# Nanobody mutations at a helical surface of YdaS

The nanobody covered a largely helical patch of YdaS, a Cro-superfamily DNA-binding transcriptional regulator from an unclassified Sphingomonas. The patch combined leucine, isoleucine and alanine side chains with charged arginines and glutamates.

Target sequence: MDPTSSKAAGELARAVELLGGQAAVARLVGVAQPSVWKWLRRGKHLPGEHVLKLEKALQEIGSPINRHDLRPDLYPREDHAVSHDTATMEPAR

Starting nanobody: QVQLVESGGGSVQAGGSLRLSCAASGNVSSLHLMGWFRQGPGKEREGVASIITKKGSTYYTDSVKGRFTISQDNAKNTIYLQMNSLKPEDTAMYFCAGFRFRDDPSGTLRIIKYWGRGTQVTVSS

Backbone model:
Amino acid sequence: MDPTSSKAAGELARAVELLGGQAAVARLVGVAQPSVWKWLRRGKHLPGEHVLKLEKALQEIGSPINRHDLRPDLYPREDHAVSHDTATMEPAR
Amino acid sequence: QVQLVESGGGSVQAGGSLRLSCAASGNVSSLHLMGWFRQGPGKEREGVASIITKKGSTYYTDSVKGRFTISQDNAKNTIYLQMNSLKPEDTAMYFCAGFRFRDDPSGTLRIIKYWGRGTQVTVSS
């Protein structure tokens, strides 16, 4: 799964909005705000090291957006493997 | 600082409708997000729907999309959950929640949560 996929980018934008905006997310994950702004731009993605922290915060506010939405290439759904790829990515959770 | 009071729960037959209300009082302007959670028999509490109060943007869990609608009346500091096409699996205690985001002195973001006491929804087959 391409980490720059349009669906994952849209989910990240929704997650950032729900969590109070780019500055709030930056404070949540311990980065400068321009880093969050860059994640939302062309060809970028949420770094894998921040996925679980965003997921936890989203769970606290009742959002269904999870690690499989934010980085499907790192956290593929068990029932949703791409049929043309015989290799399975099984990253640590 | 923020009080949330739910109303509108009750018993209905499958296919019926209910409208929940959650009136917020106190320092309501501090809330970024309000929403509904539910906890069914033997299940964990789950988020149902939420609204970003200043933008009006709405979010739903998949199991209720197309059936439930969250809305707000900002003049009354109230959010609503219109529940249509109710199913027995929607049976749960429904809780109103509000969320305030604050800076921690360590420079991190803290999520402060406010909960209502809940209102029961029972859907019979």

All structures and effects came from computation, and none was measured experimentally. Residues are numbered sequentially along each chain, without an antibody numbering scheme. Every mutation was in the nanobody, and each candidate was compared with its parent, the best design up to that point.

## 1. I52V, F101Q and K113N

Combining I52V (CDR2) with F101Q and K113N (CDR3) reduced predicted binding. Val52 still packed on target Glu17, and position 113 remained marginal to target Glu60. Gln101 exchanged packing on target Leu19, Gly20 and Ile61 for a hydrogen bond to the Leu19 backbone, while binder His32 lost its bond to the Glu17 backbone. This candidate alone could not apportion the loss.

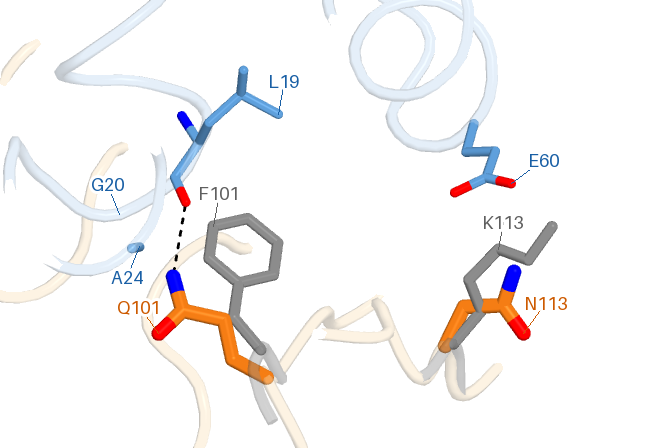
F101Q and K113N near target Leu19, Gly20, Ala24 and Glu60, with the old binder overlaid on the new pose (old side chains gray, new orange, target blue). The close-ups each come from a single predicted structure, whose polar contacts are dashed; the text counts only contacts that most of the models share.

## 2. S57L

With S57L in CDR2, predicted binding was essentially unchanged. Leucine, lacking a hydroxyl, only grazed target Glu17. Both Ser57 and binder Tyr59 had hydrogen-bonded to that glutamate, and losing both bonds suggested that they contributed little.

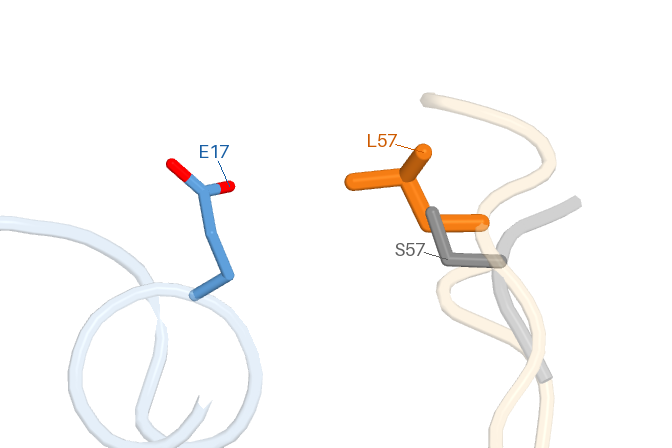
S57L beside target Glu17.

## 3. F101Q

F101Q on its own underperformed in silico. Glutamine again bonded to the backbone of target Leu19 but gave up the ring's packing on Leu19, Gly20 and Ile61. One polar contact apparently could not replace that nonpolar coverage.

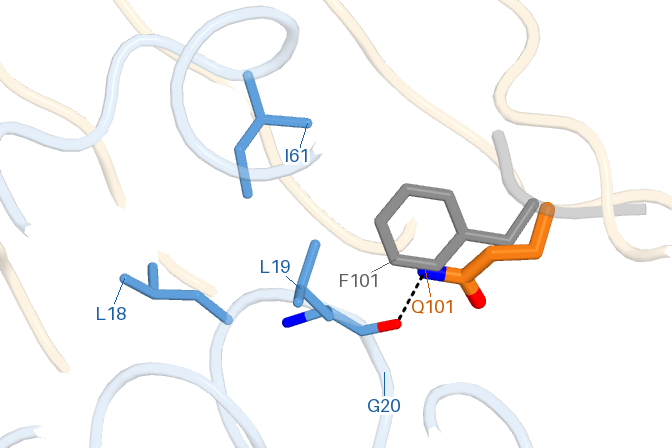
F101Q with target Leu18, Leu19, Gly20 and Ile61.

## 4. F99W

Computed binding went down sharply with F99W in CDR3. Phe99 had packed on target Glu60 and Ile61, whereas the variant gave no reliable pose. The larger indole may not have fitted, although its contacts could not be assessed.

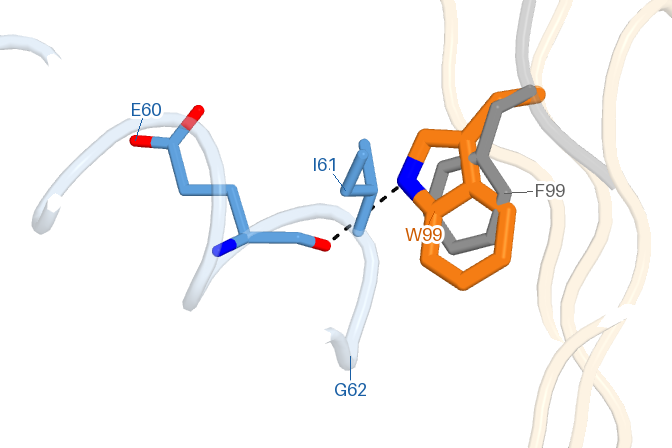
F99W near target Glu60, Ile61 and Gly62.

## 5. I52Y

I52Y was predicted to destabilize the complex severely. Ile52 had rested against target Glu17, but the tyrosine variant could not be placed with confidence. Crowding by the ring was a possible cause.

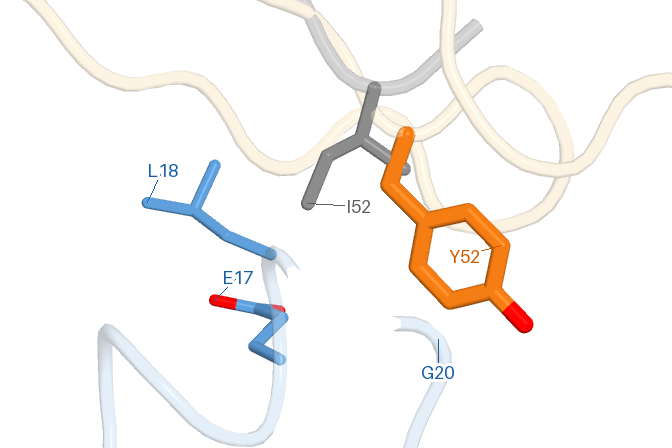
I52Y near target Glu17, Leu18 and Gly20.

## 6. T108G

T108G in CDR3 improved predicted binding and became the parent. Both threonine and glycine made only marginal contact with target Arg27. The gains lay further along the loop: binder Ile111 and Lys113 packed on target Glu60, and Lys113 formed a salt bridge with it. Glycine's backbone freedom may have let CDR3 settle more favorably.

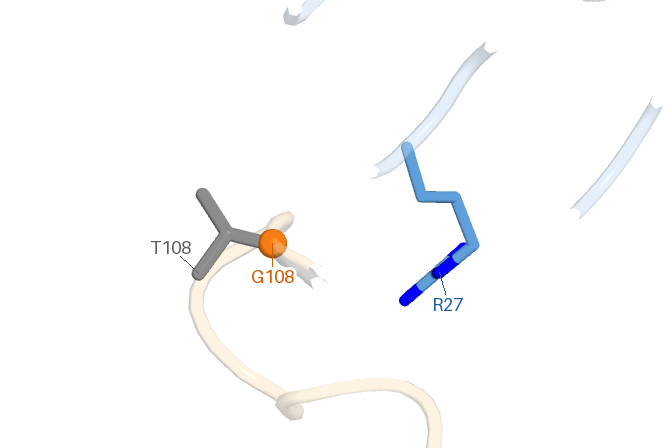
T108G beside target Arg27.

## 7. I111F

Predicted binding was weaker with I111F in CDR3. Isoleucine had packed on target Ala57, Glu60 and Ile61; phenylalanine kept only Ile61 and added Leu19. Binder Leu109 exchanged target Ala24 for Leu19, and the Lys113 salt bridge disappeared. The ring seemed to disturb a loop better served by a branched aliphatic residue.

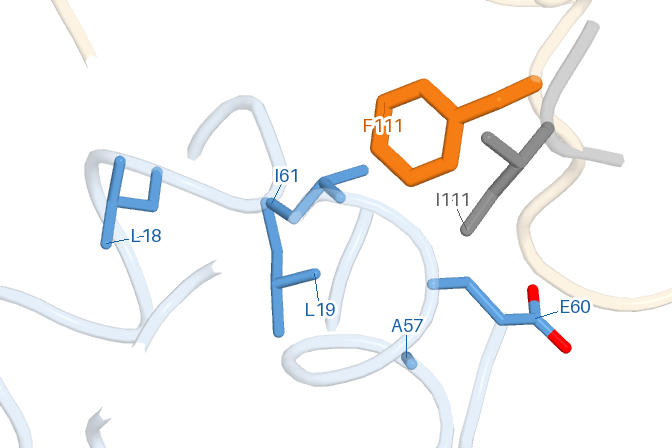
I111F among target Leu18, Leu19, Ala57, Glu60 and Ile61.

## 8. L33Y

L33Y in CDR1 underperformed in silico by a wide margin. Tyrosine kept leucine's packing on target Ile61, bonded to its backbone and reached Leu18. However, binder Lys55 lost its salt bridge to target Glu17, and Lys113 lost its packing and salt bridge with Glu60. Accommodating the ring probably cost more than its new contacts supplied.

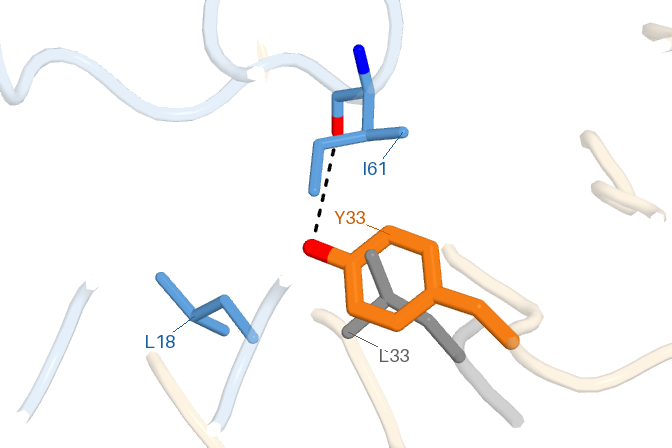
L33Y against target Leu18 and Ile61.

## 9. G108E

G108E reduced predicted binding. Glutamate brushed target Arg27, as glycine had, and also Lys53, but formed no salt bridge with either. The contacts did not explain the decline, though it was consistent with a preference for glycine's flexibility.

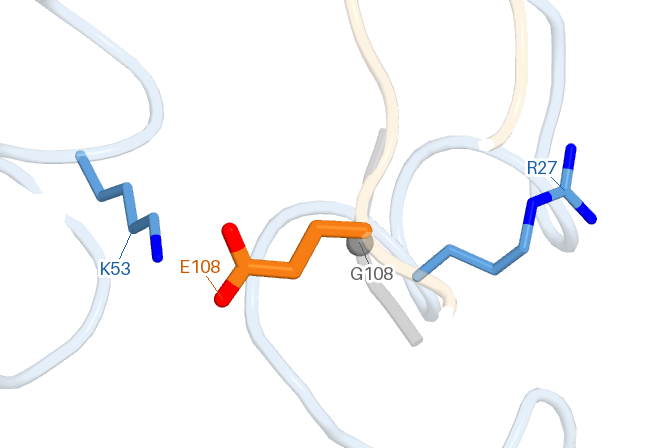
G108E near target Arg27 and Lys53.

## 10. L33R, R100E and G108P

Together, L33R (CDR1), R100E and G108P (CDR3) made predicted binding much weaker. No dependable pose emerged. In the parent, Leu33 had packed on target Ile61, Arg100 had lacked steady contacts and Gly108 had grazed target Arg27. A charge at a nonpolar site or a stiffened loop could have been responsible, but neither was isolated.

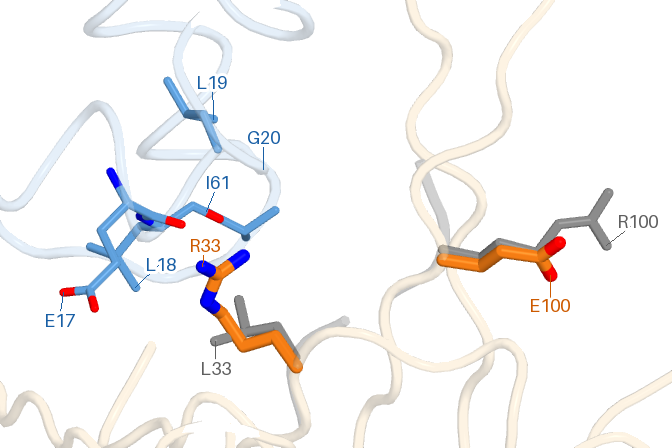
L33R and R100E overlaid on the earlier design's pose, with target Glu17, Leu18, Leu19, Gly20 and Ile61.

## 11. D103W

Computed binding went down with D103W in CDR3. Tryptophan packed on target Ala24 and Arg27 but lacked aspartate's salt bridge to Arg27. Binder Leu109 lost target Ala24, Ile111 lost Ala57, and the Lys113 salt bridge broke. The bulky side chain may have unsettled the rest of the loop.

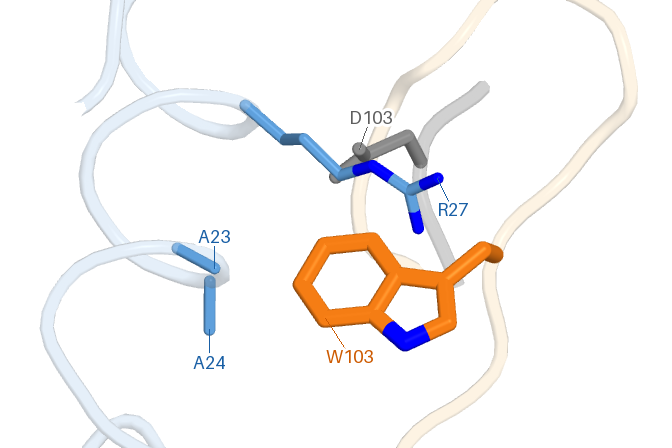
D103W near target Ala23, Ala24 and Arg27.

## 12. I52R

I52R greatly reduced predicted binding. In this parent, Ile52 packed on target Glu17 and Leu18. Arginine replaced that packing with a bond to the Glu17 backbone and did not pair with the carboxylate. Binder His32 lost its bond to the Leu18 backbone and Lys113 its packing on Glu60, suggesting a poor fit for the long side chain.

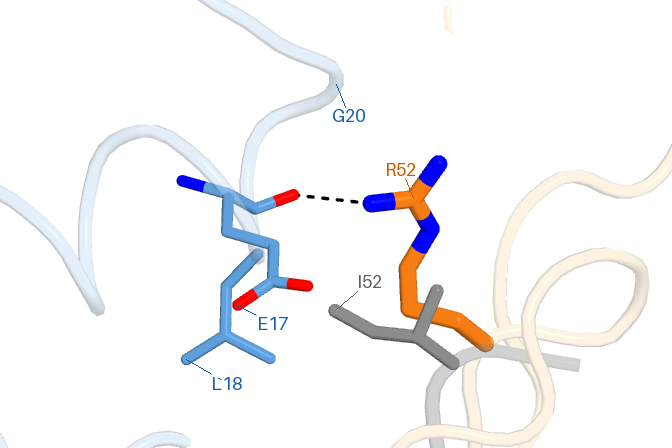
I52R with target Glu17, Leu18 and Gly20.

## 13. Y59H

Y59H in CDR2 left predicted binding about the same. Histidine preserved the packing on target Arg14 and Leu18 but dropped the hydrogen bond to Glu17. As in candidate 2, that bond appeared dispensable, and the parent was retained.

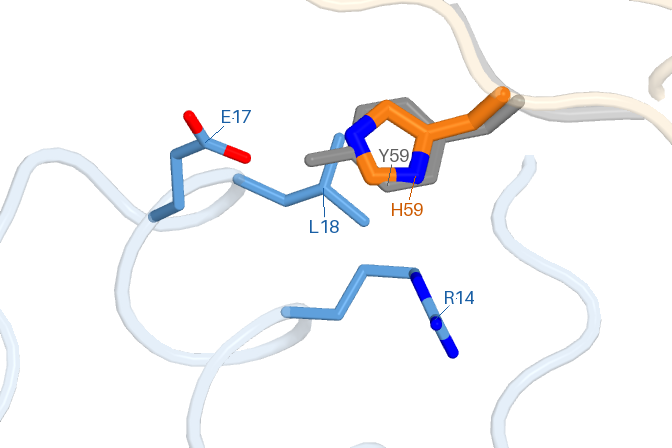
Y59H with target Arg14, Glu17 and Leu18.

## 14. I52K

Predicted binding was far weaker with I52K. Lysine packed on target Glu17 and bonded to its backbone, but formed no salt bridge and lost Leu18. Binder His32 lost its bond to the Leu18 backbone, and Lys113 disengaged from Glu60. The tyrosine, arginine and lysine results together suggested that this site needed a compact nonpolar residue.

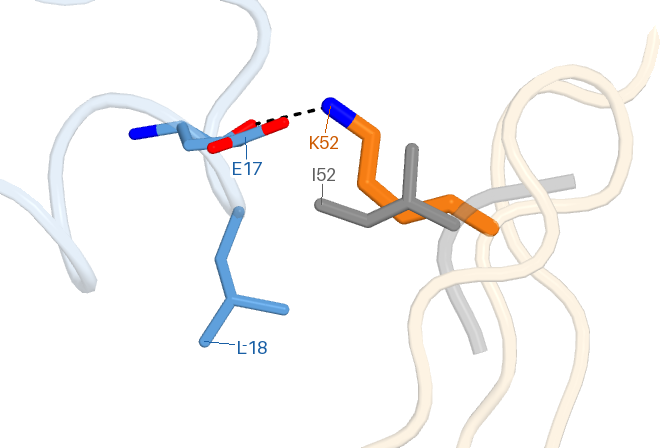
I52K beside target Glu17 and Leu18.

## 15. F101Y

F101Y was predicted to stabilize the complex and was carried forward. Tyrosine kept the packing on target Leu19, Gly20 and Ile61, extended it to Leu18 and hydrogen-bonded to the Leu18 backbone, which binder His32 released. Unlike glutamine, it added a polar contact while preserving the ring, which probably explained the difference.

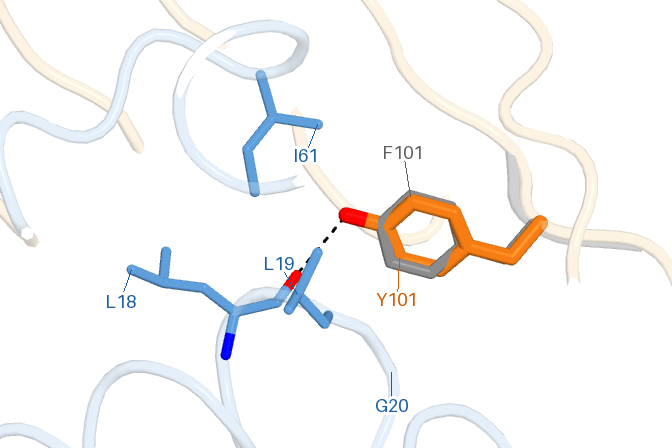
F101Y with target Leu18, Leu19, Gly20 and Ile61.

## 16. S57N, R100E and D103P

The combination of S57N (CDR2), R100E and D103P (CDR3) outperformed the parent in silico and replaced it. Asn57 lost serine's bond to target Glu17, and position 100 had no steady contact before or after. Pro103 kept the packing on target Arg27 without the salt bridge. These contacts did not account for the gain. Proline may have helped shape the loop, but no single mutation could be credited.

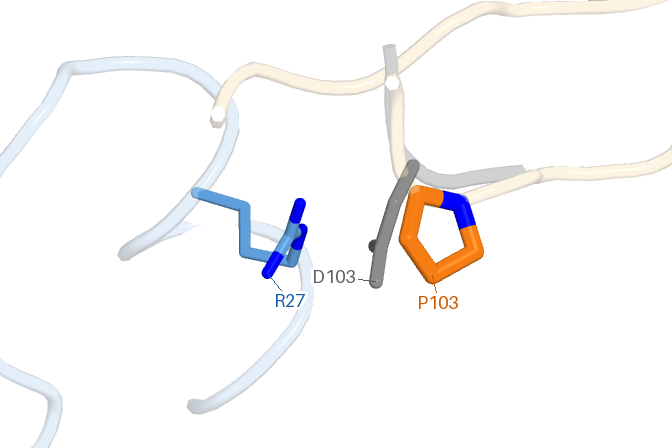
D103P beside target Arg27.

## 17. L33M, Y101I and I111Y

With L33M (CDR1), Y101I and I111Y (CDR3), computed binding went down steeply. The pose shifted. Met33 kept target Ile61 but lost Leu18, and Ile101 only skimmed Leu19 and Gly20. Tyr111 kept Ile61 and traded Ala57 and Glu60 for packing and a backbone bond at Leu19. Binder His32 regained its Leu18 backbone bond, but Phe37 lost Ile61 and Lys113 lost its salt bridge. The individual contributions could not be separated.

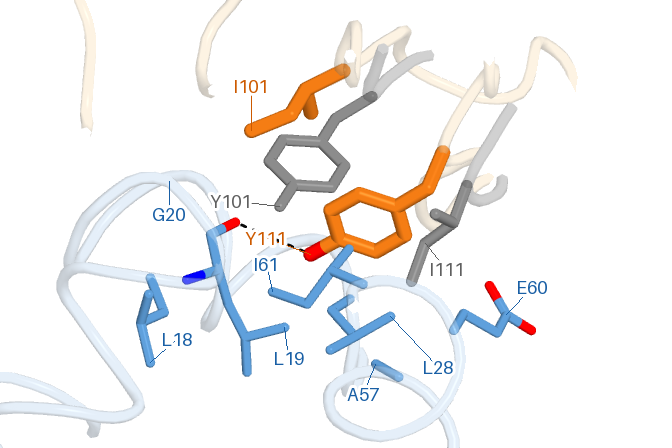
I111Y and Y101I among target Leu18, Leu19, Gly20, Leu28, Ala57, Glu60 and Ile61.

## The final design

Candidate 16 was the best overall, with a confidently modelled interface and much stronger predicted binding than the start. It carried S57N, R100E, F101Y, D103P and T108G.

Final sequence: QVQLVESGGGSVQAGGSLRLSCAASGNVSSLHLMGWFRQGPGKEREGVASIITKKGNTYYTDSVKGRFTISQDNAKNTIYLQMNSLKPEDTAMYFCAGFEYRPDPSGGLRIIKYWGRGTQVTVSS

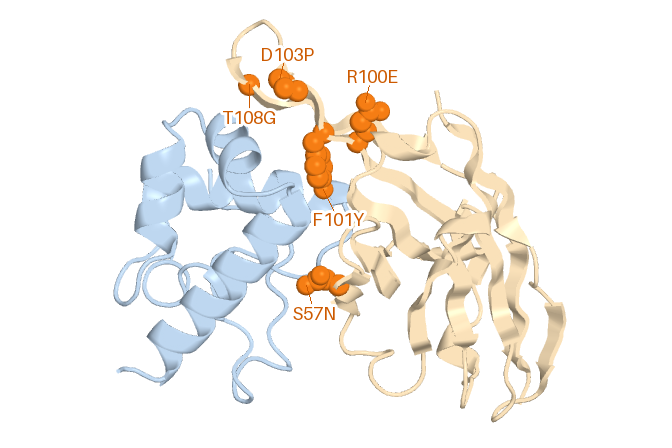
The final complex, with the target pale blue, the binder pale orange and side chains that differ from the start as orange spheres.

## What the predictions favor

The predictions favored close nonpolar coverage of target Leu18, Leu19 and Ile61. Binder Leu33, framework Phe37, Phe99, Tyr101 and Ile111 all converged on Ile61. The preferred side chains were aliphatic at 33, 52 and 111, phenylalanine at 99, and tyrosine at 101, where a ring and a hydrogen-bond donor worked together.

Along CDR3, glycine was favored at 108. In the final model, the backbones of binder Asp104 and Gly108 bonded to target Arg27, Leu109 covered Ala24, Arg27 and Leu28, and Lys113 paired with Glu60. Hydrogen bonds from positions 57 and 59 to target Glu17 appeared optional, as did the salt bridge from 103 when proline came with its companion mutations.

The predictions argued against larger aromatic residues at 33, 52, 99, 103 and 111, long cationic residues at 52, glutamate at 108 and loss of the ring at 101. New local contacts generally did not pay when they disrupted neighboring packing or the Lys113 salt bridge.